Client: A proline in one of the target's helices sits against a cluster of binder phenylalanines. The target is a DUF6176 family protein from Weissella, possibly just one domain of it, and the binder is a 78-residue minibinder.

Target: MHTELTKFYIRPGKEARVHDWMSFLSEHLSEVSLTLPAEHIFIESVFYEEQAEKPCLYWFTVETNGGRDVEKSPDWIDKEHIAYWNECIDNSREPINLTALMTCFAPRVKENMSTQPNLKHSVHIND

Starting binder: NERLEKLFLEELKKLAKEAEEESKNPALQKAMAEAVKLYEADPDSKGKIEEIAKKVAKEVDDPDDEHLQFFYFFLVAQ

Predicted complex (target, then binder):
């Protein structure tokens, strides 16, 4: 289990559309959450850098290897996500994968992510 | 929500297919295939699917099996 952080540049003039994109994801969090296990993703979070010389997003994940590629997904939510991606992300610029130097998980969080079913902490913790 | 039920089934199928192709545990492969069939027949079967996951978790030799981990994580993320 590891963390990834990737910087993506936004196409000039698409900042408002990125807002629409994040609103779409936020309105459909139940659907987004359902897609994460097949991608081997535990946490996905997106950050916008307001003061950047060039507008950009930081895409943070906690994940393991071997997840399914979202681009090959037949799911409607993934297709809408990719459509926003293609509109908003400047593919002419290489994304920047930041080096993860240290990641720490609280013991309770680590237990819930690494073993099934550790009955010490109920599986309904976050209902 | 009928749309969420359809998505749940499609994502469960993805996880079951990955386990079929990559898991080294036949009990897990069978359990996930059974879970797919149960949900296809009855979207109210999530409780039965959770019990299947708990049973197979006791039968898997590798407690850190990623396919079991994501199957269980998928069920509790609801």

Consultant: That proline is P37. The binder's first helix runs past it and along target E31, L34 and the loop around D75, while its fourth helix meets target P37, H40, F42 and M113. All the structures and outcomes we discuss are computed, and none comes from an assay.

Client: Is K14->Y, in the first helix, expected to increase the binder's affinity?

Consultant: Yes, an increase is expected, and this becomes the running best. The lysine hydrogen-bonds to target S73 and forms salt bridges with D75 and D78. Tyrosine gives those up, keeps target A38 and packs against R68, whose salt bridge moves from binder E21 to E11. A broad ring may suit this spot better than a flexible charge.

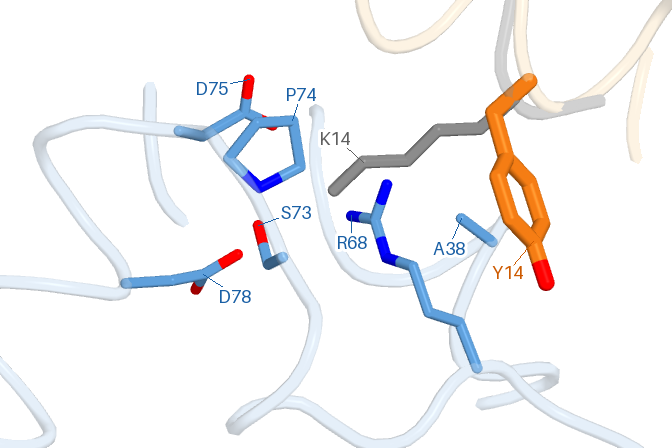
K14->Y beside target A38, R68, S73, D75 and D78, with the old side chain gray, the new one orange and target residues blue. Here and below, any dashes link polar atoms that lie close in one sampled model; the text counts only contacts that most of the models share.

Client: Could F74->Y, in the fourth helix, boost binding?

Consultant: No, predicted binding stays about level, so the running best stands. The pose shifts: tyrosine leaves target L34, keeps P37 and reaches F42 and M113, which binder F73 loses. It looks like an even trade.

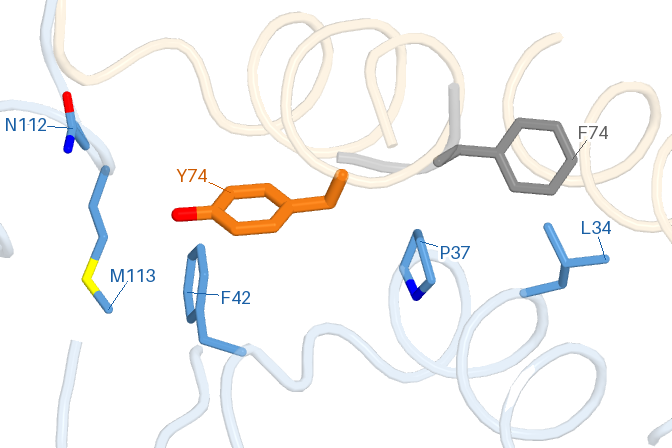
F74->Y with target L34, P37, F42 and M113.

Client: Does E11->K weaken or strengthen binding?

Consultant: It weakens predicted binding greatly. The glutamate pairs with target R68 but lies near the acidic D75 and D78, so lysine might seem attractive. Yet this design has no reliable pose. Repulsion from R68 is one possibility, though there are no contacts to check it against.

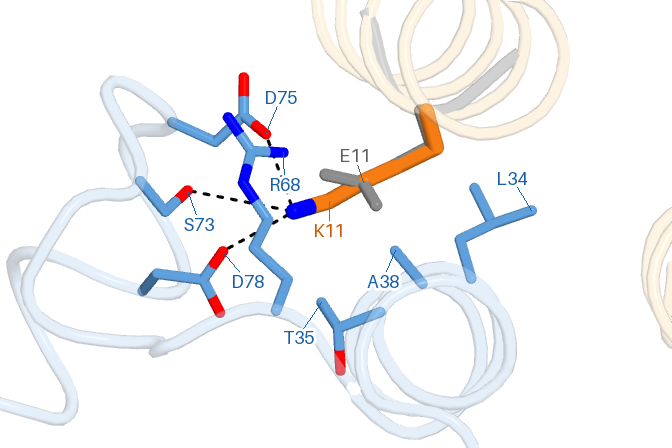
E11->K with target T35, R68, D75 and D78.

Client: Evaluate F74->L: better binder, worse binder or equivalent?

Consultant: A better binder by prediction, and the new running best. Phenylalanine touches target L34 and P37. Leucine rests on L34, and binder A77 now joins it there. The smaller hydrophobic side chain may let the helix settle closer.

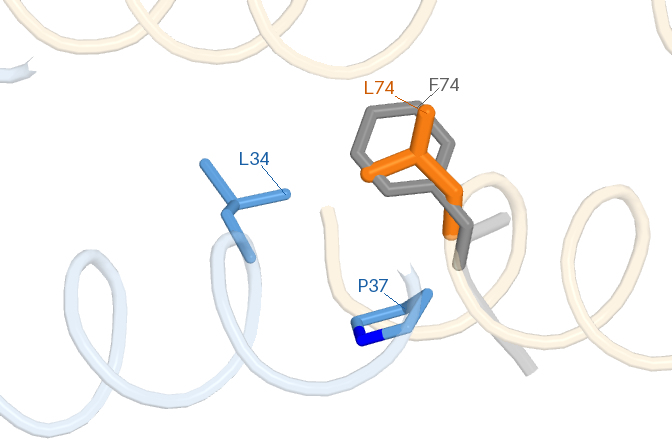
F74->L with target L34 and P37.

Client: With K24->D, Y72->Q and V76->S together, would the binder hold on more firmly?

Consultant: Yes, more firmly in the model, so all three carry forward. In the fourth helix, Y72 lies along target T115, Q116 and P117; glutamine keeps T115 and hydrogen-bonds to the backbone of Q116. Binder positions 24 and 76 make no lasting contact before or after. The new bond may help, but no mutation can be credited alone.

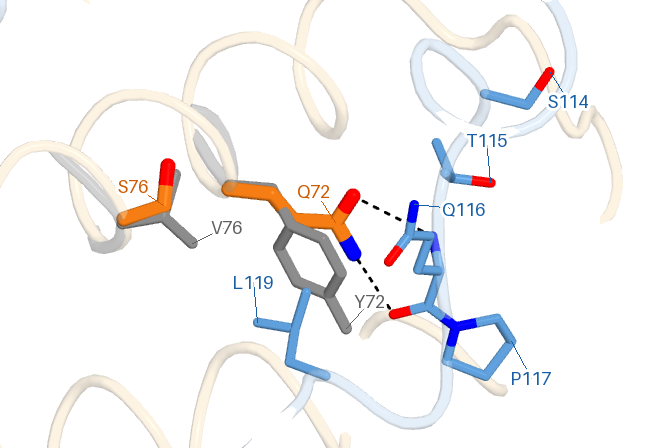
Y72->Q and V76->S near target T115, Q116 and P117.

Client: Does the variant with A57->N, F73->V and L74->I still hold on as well?

Consultant: No, it is predicted to hold less well. In the third helix, position 57 trades packing on target P117 for a hydrogen bond to the T115 backbone. F73 rests on target F42 and M113, whereas valine only grazes P37 and F42, and isoleucine at 74 loses target L34. Thinner packing could be the cause, though the mutations aren't separated.

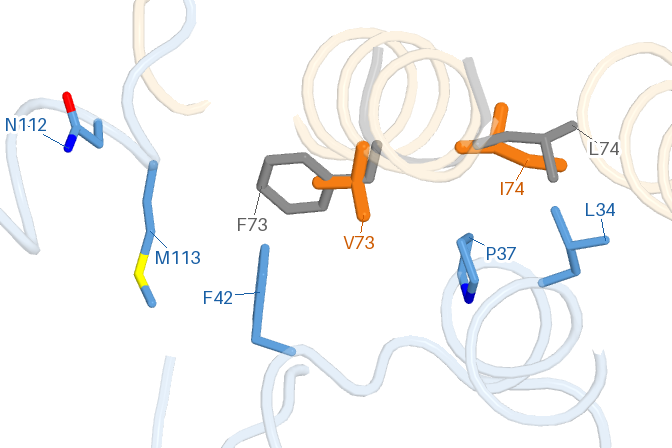
F73->V and L74->I with target L34, P37, F42 and M113.

Client: Is F70->H expected to raise affinity?

Consultant: No, a decrease is expected. This fourth-helix phenylalanine spans target P37, H40 and F42, while histidine keeps only H40. A smaller, more polar ring probably covers this largely hydrophobic patch poorly, and contacts gained elsewhere don't compensate.

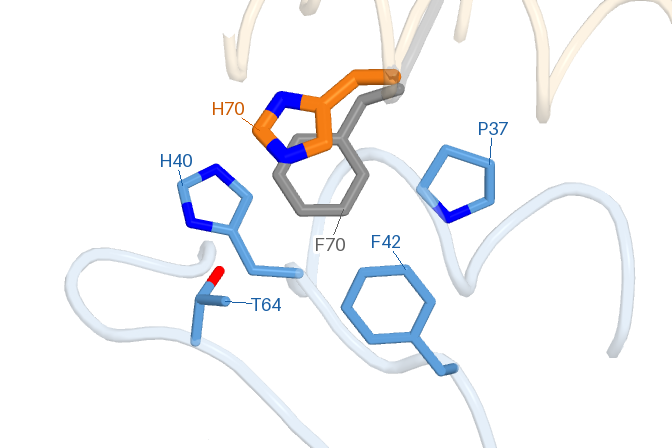
F70->H with target P37, H40, F42 and T64.

Client: Could R3->K with P63->A boost binding?

Consultant: No, computed binding stays roughly level, and neither is kept. Near the binder's N-terminus, lysine lies against target W76 as arginine does. In the loop before the fourth helix, P63 makes backbone hydrogen bonds with target T115, while alanine merely brushes S114 and T115. Those bonds seem dispensable here.

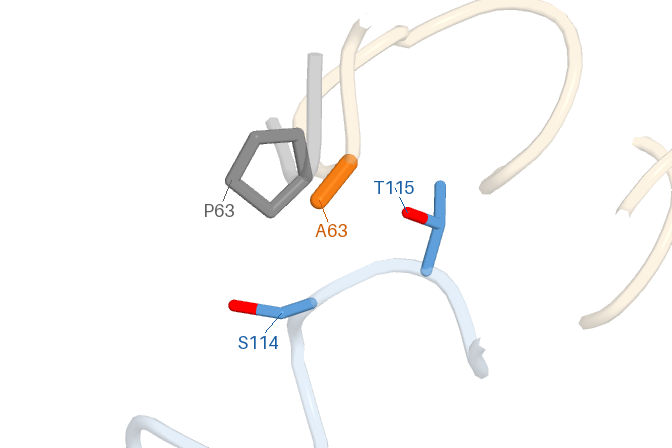
P63->A with target S114 and T115.

Client: Does R3->N weaken or strengthen binding?

Consultant: Neither; the prediction is steady, and R3 stays. The shorter asparagine loses target W76 and finds no other regular partner, which suggests that contact contributes little.

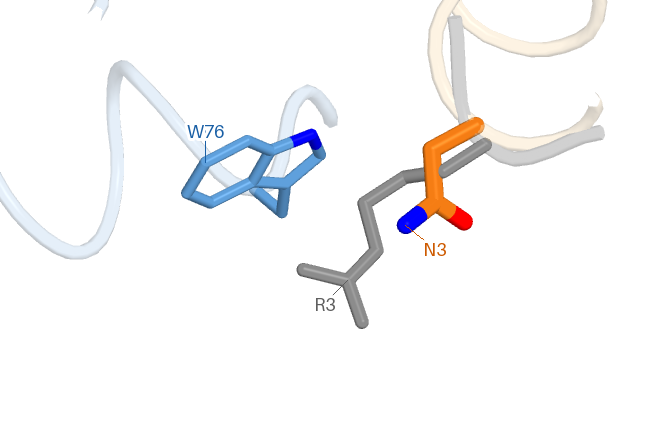
R3->N with target W76.

Client: How do you rate E11->Q with F73->M: better, worse or equivalent?

Consultant: A better binder, as modelled, and both enter the running best. Glutamine keeps target L34 and T35 and hydrogen-bonds to D75, replacing a negative charge that sits uneasily near D75 and D78. Binder E10 takes over the salt bridge to target R68 and packs on P74 and D75. Methionine at 73 keeps target F42 and swaps M113 for P37. Relief of repulsion is plausible, but either mutation could be responsible.

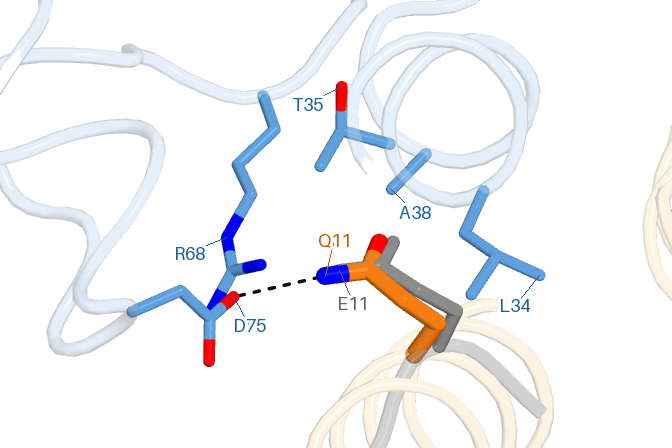
E11->Q with target L34, T35, R68 and D75.

Client: Would L15->A, D62->A and Q69->M give a firmer hold?

Consultant: No, the predicted hold is far weaker, with no trustworthy pose. In the running best, L15 covers target P37 and A38 from the first helix, the backbone of loop residue D62 bonds to target T115, and Q69 in the fourth helix bonds to the M113 backbone. Alanine shortens the first, and methionine can't make glutamine's side-chain bond, but which loss matters is unresolved.

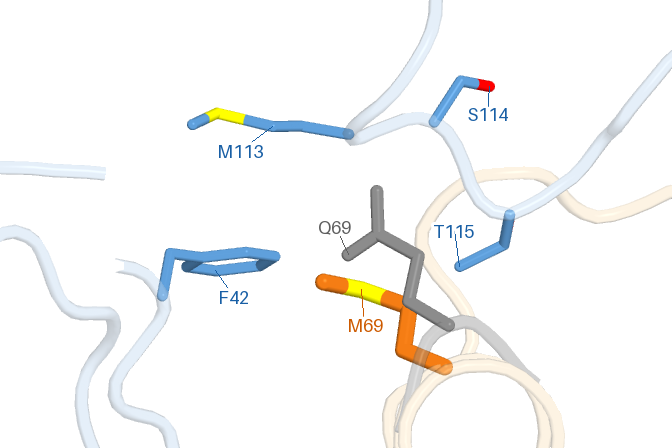
Q69->M with target F42, M113, S114 and T115.

Client: With R3->E, L7->F and Y14->N, does the binder hold on as well as before?

Consultant: No, it is predicted to hold far less well. Position 3 loses target W76, and position 14 loses A38 while keeping R68. In the first helix, L7 nestles among target E31, L34, D75 and I77; phenylalanine adds T35 and W76, yet binder E10 loses its partners. The larger ring may displace the helix, though the other mutations could contribute.

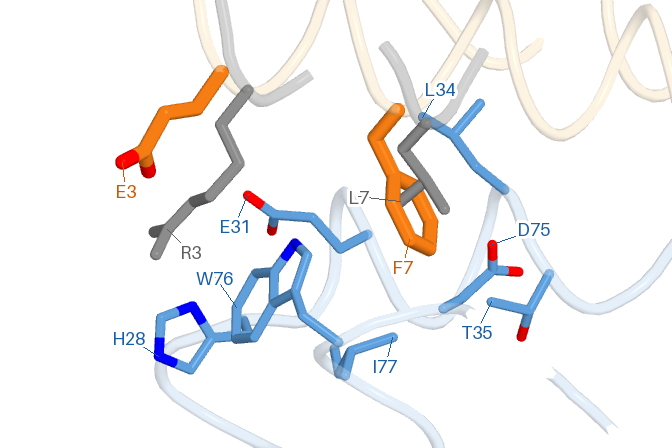
L7->F and R3->E with target E31, L34, T35, D75, W76 and I77.

Client: Should we expect higher affinity from F70->M with Q72->S?

Consultant: No, lower affinity is expected. Methionine still reaches target P37, H40 and F42, while serine only skims T115, where glutamine packs. The contacts don't settle the cause, which could be the missing flat ring or the shorter side chain at 72.

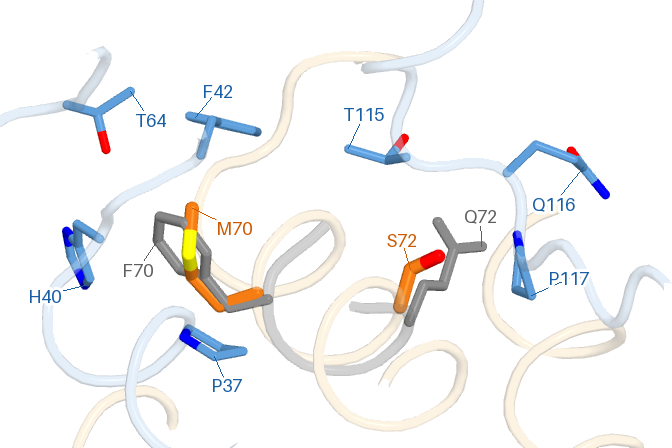
F70->M and Q72->S with target P37, H40, F42 and T115.

Client: Could L7->Q with L74->Y boost binding?

Consultant: No, it is predicted to reduce binding sharply. Glutamine hydrogen-bonds to the backbone of target E31 but loses I77, and tyrosine stays on L34 as leucine does. Binder Q11 and L15 also lose target T35 and A38, respectively. A polar group may suit position 7 poorly, but tyrosine also undoes the earlier shrinking of position 74.

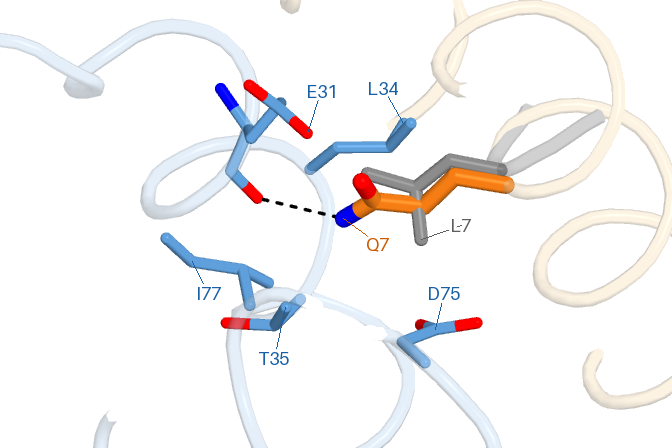
L7->Q with target E31, L34, D75 and I77.

Client: Does F70->S strengthen binding or weaken it?

Consultant: It weakens it greatly in the prediction. Serine touches target P37 and bonds to its backbone but abandons H40 and F42, and binder E10 loses its salt bridge. As with histidine, polarity seems a poor substitute for covering the patch.

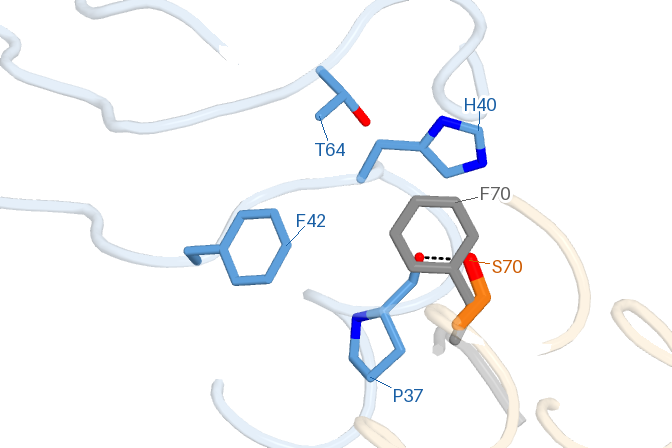
F70->S with target P37, H40 and F42.

Client: Evaluate L7->W: better, worse or equivalent?

Consultant: A much worse binder, as computed. Tryptophan gains target T35 and a bond to the E31 backbone but loses I77, while binder E10 comes away from target P74 and D75. This mutation stands alone, so leucine's compact hydrophobic shape appears to matter.

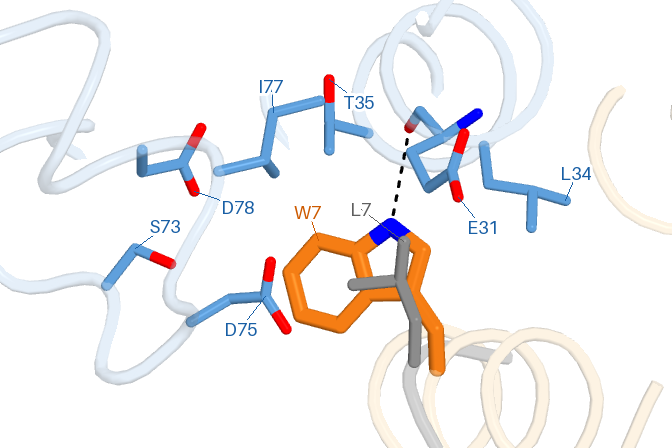
L7->W with target E31, L34, T35, D75 and I77.

Client: Would the binder hold more firmly with R3->V, L68->S and F70->I?

Consultant: No, far less firmly in the model. Valine hardly reaches target W76, and serine at 68, in the fourth helix, still touches T115. Isoleucine keeps target P37 and H40 but misses F42, and binder L7 loses I77. The other results make position 70 a suspect, without isolating it.

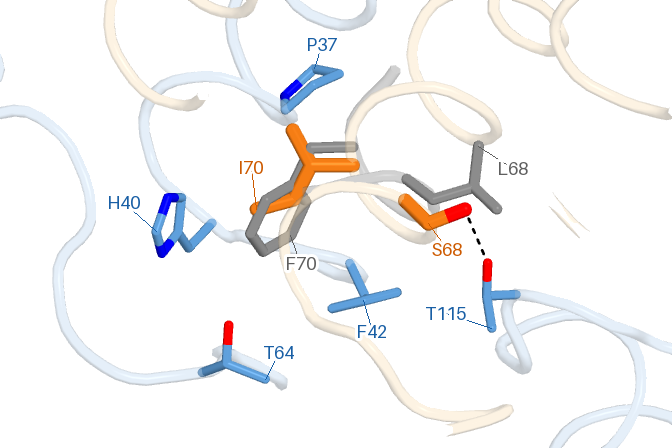
F70->I and L68->S with target P37, H40, F42 and T115.

Client: Does the F8->W variant hold on as well as the running best?

Consultant: No, it is predicted to hold less well. In the first helix, F8 just grazes target L34. Tryptophan packs against it, but binder L74 and A77 lose it, so the larger ring may crowd out the fourth helix.

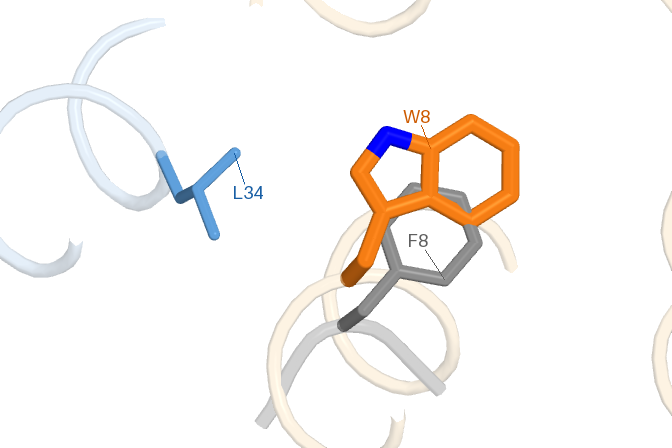
F8->W with target L34.

Client: Which design comes out best overall, and what does this target want?

Consultant: The best carries E11->Q, K14->Y, K24->D, Y72->Q, F73->M, F74->L and V76->S. It is predicted to bind far better than the start, with a confidently modelled interface.

Final binder: NERLEKLFLEQLKYLAKEAEEESDNPALQKAMAEAVKLYEADPDSKGKIEEIAKKVAKEVDDPDDEHLQFFQMLLSAQ

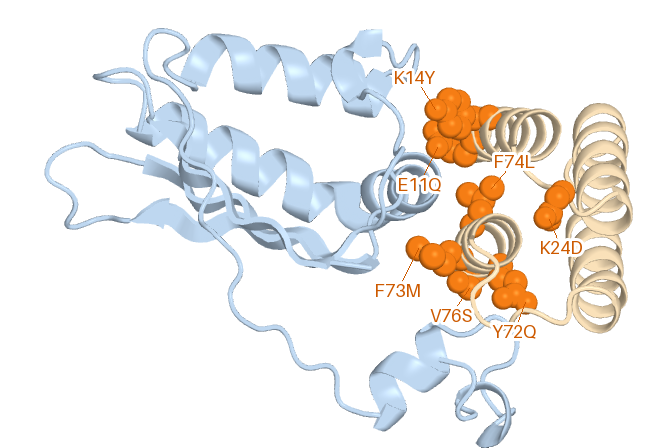
The whole final complex, with the target pale blue, the binder pale orange and side chains that differ from the start as orange spheres.

Consultant: The predictions favor well-fitted hydrophobic side chains at the center: F70 across target P37, H40 and F42, L7 between target L34 and I77, and leucine over an aromatic ring at 74, against L34. They also favor Y14 against target A38 and R68.

With less certainty, since these positions change in groups, they favor neutral Q11 beside target D75, M73 and L15 on target P37, and Q69 and Q72 along the target's M113 to Q116 stretch. Binder position 3 is tolerant.

They disfavor lysine at 11, small or polar residues at 70 and tryptophan at 7 or 8, where an added contact or hydrogen bond tends to cost packing elsewhere.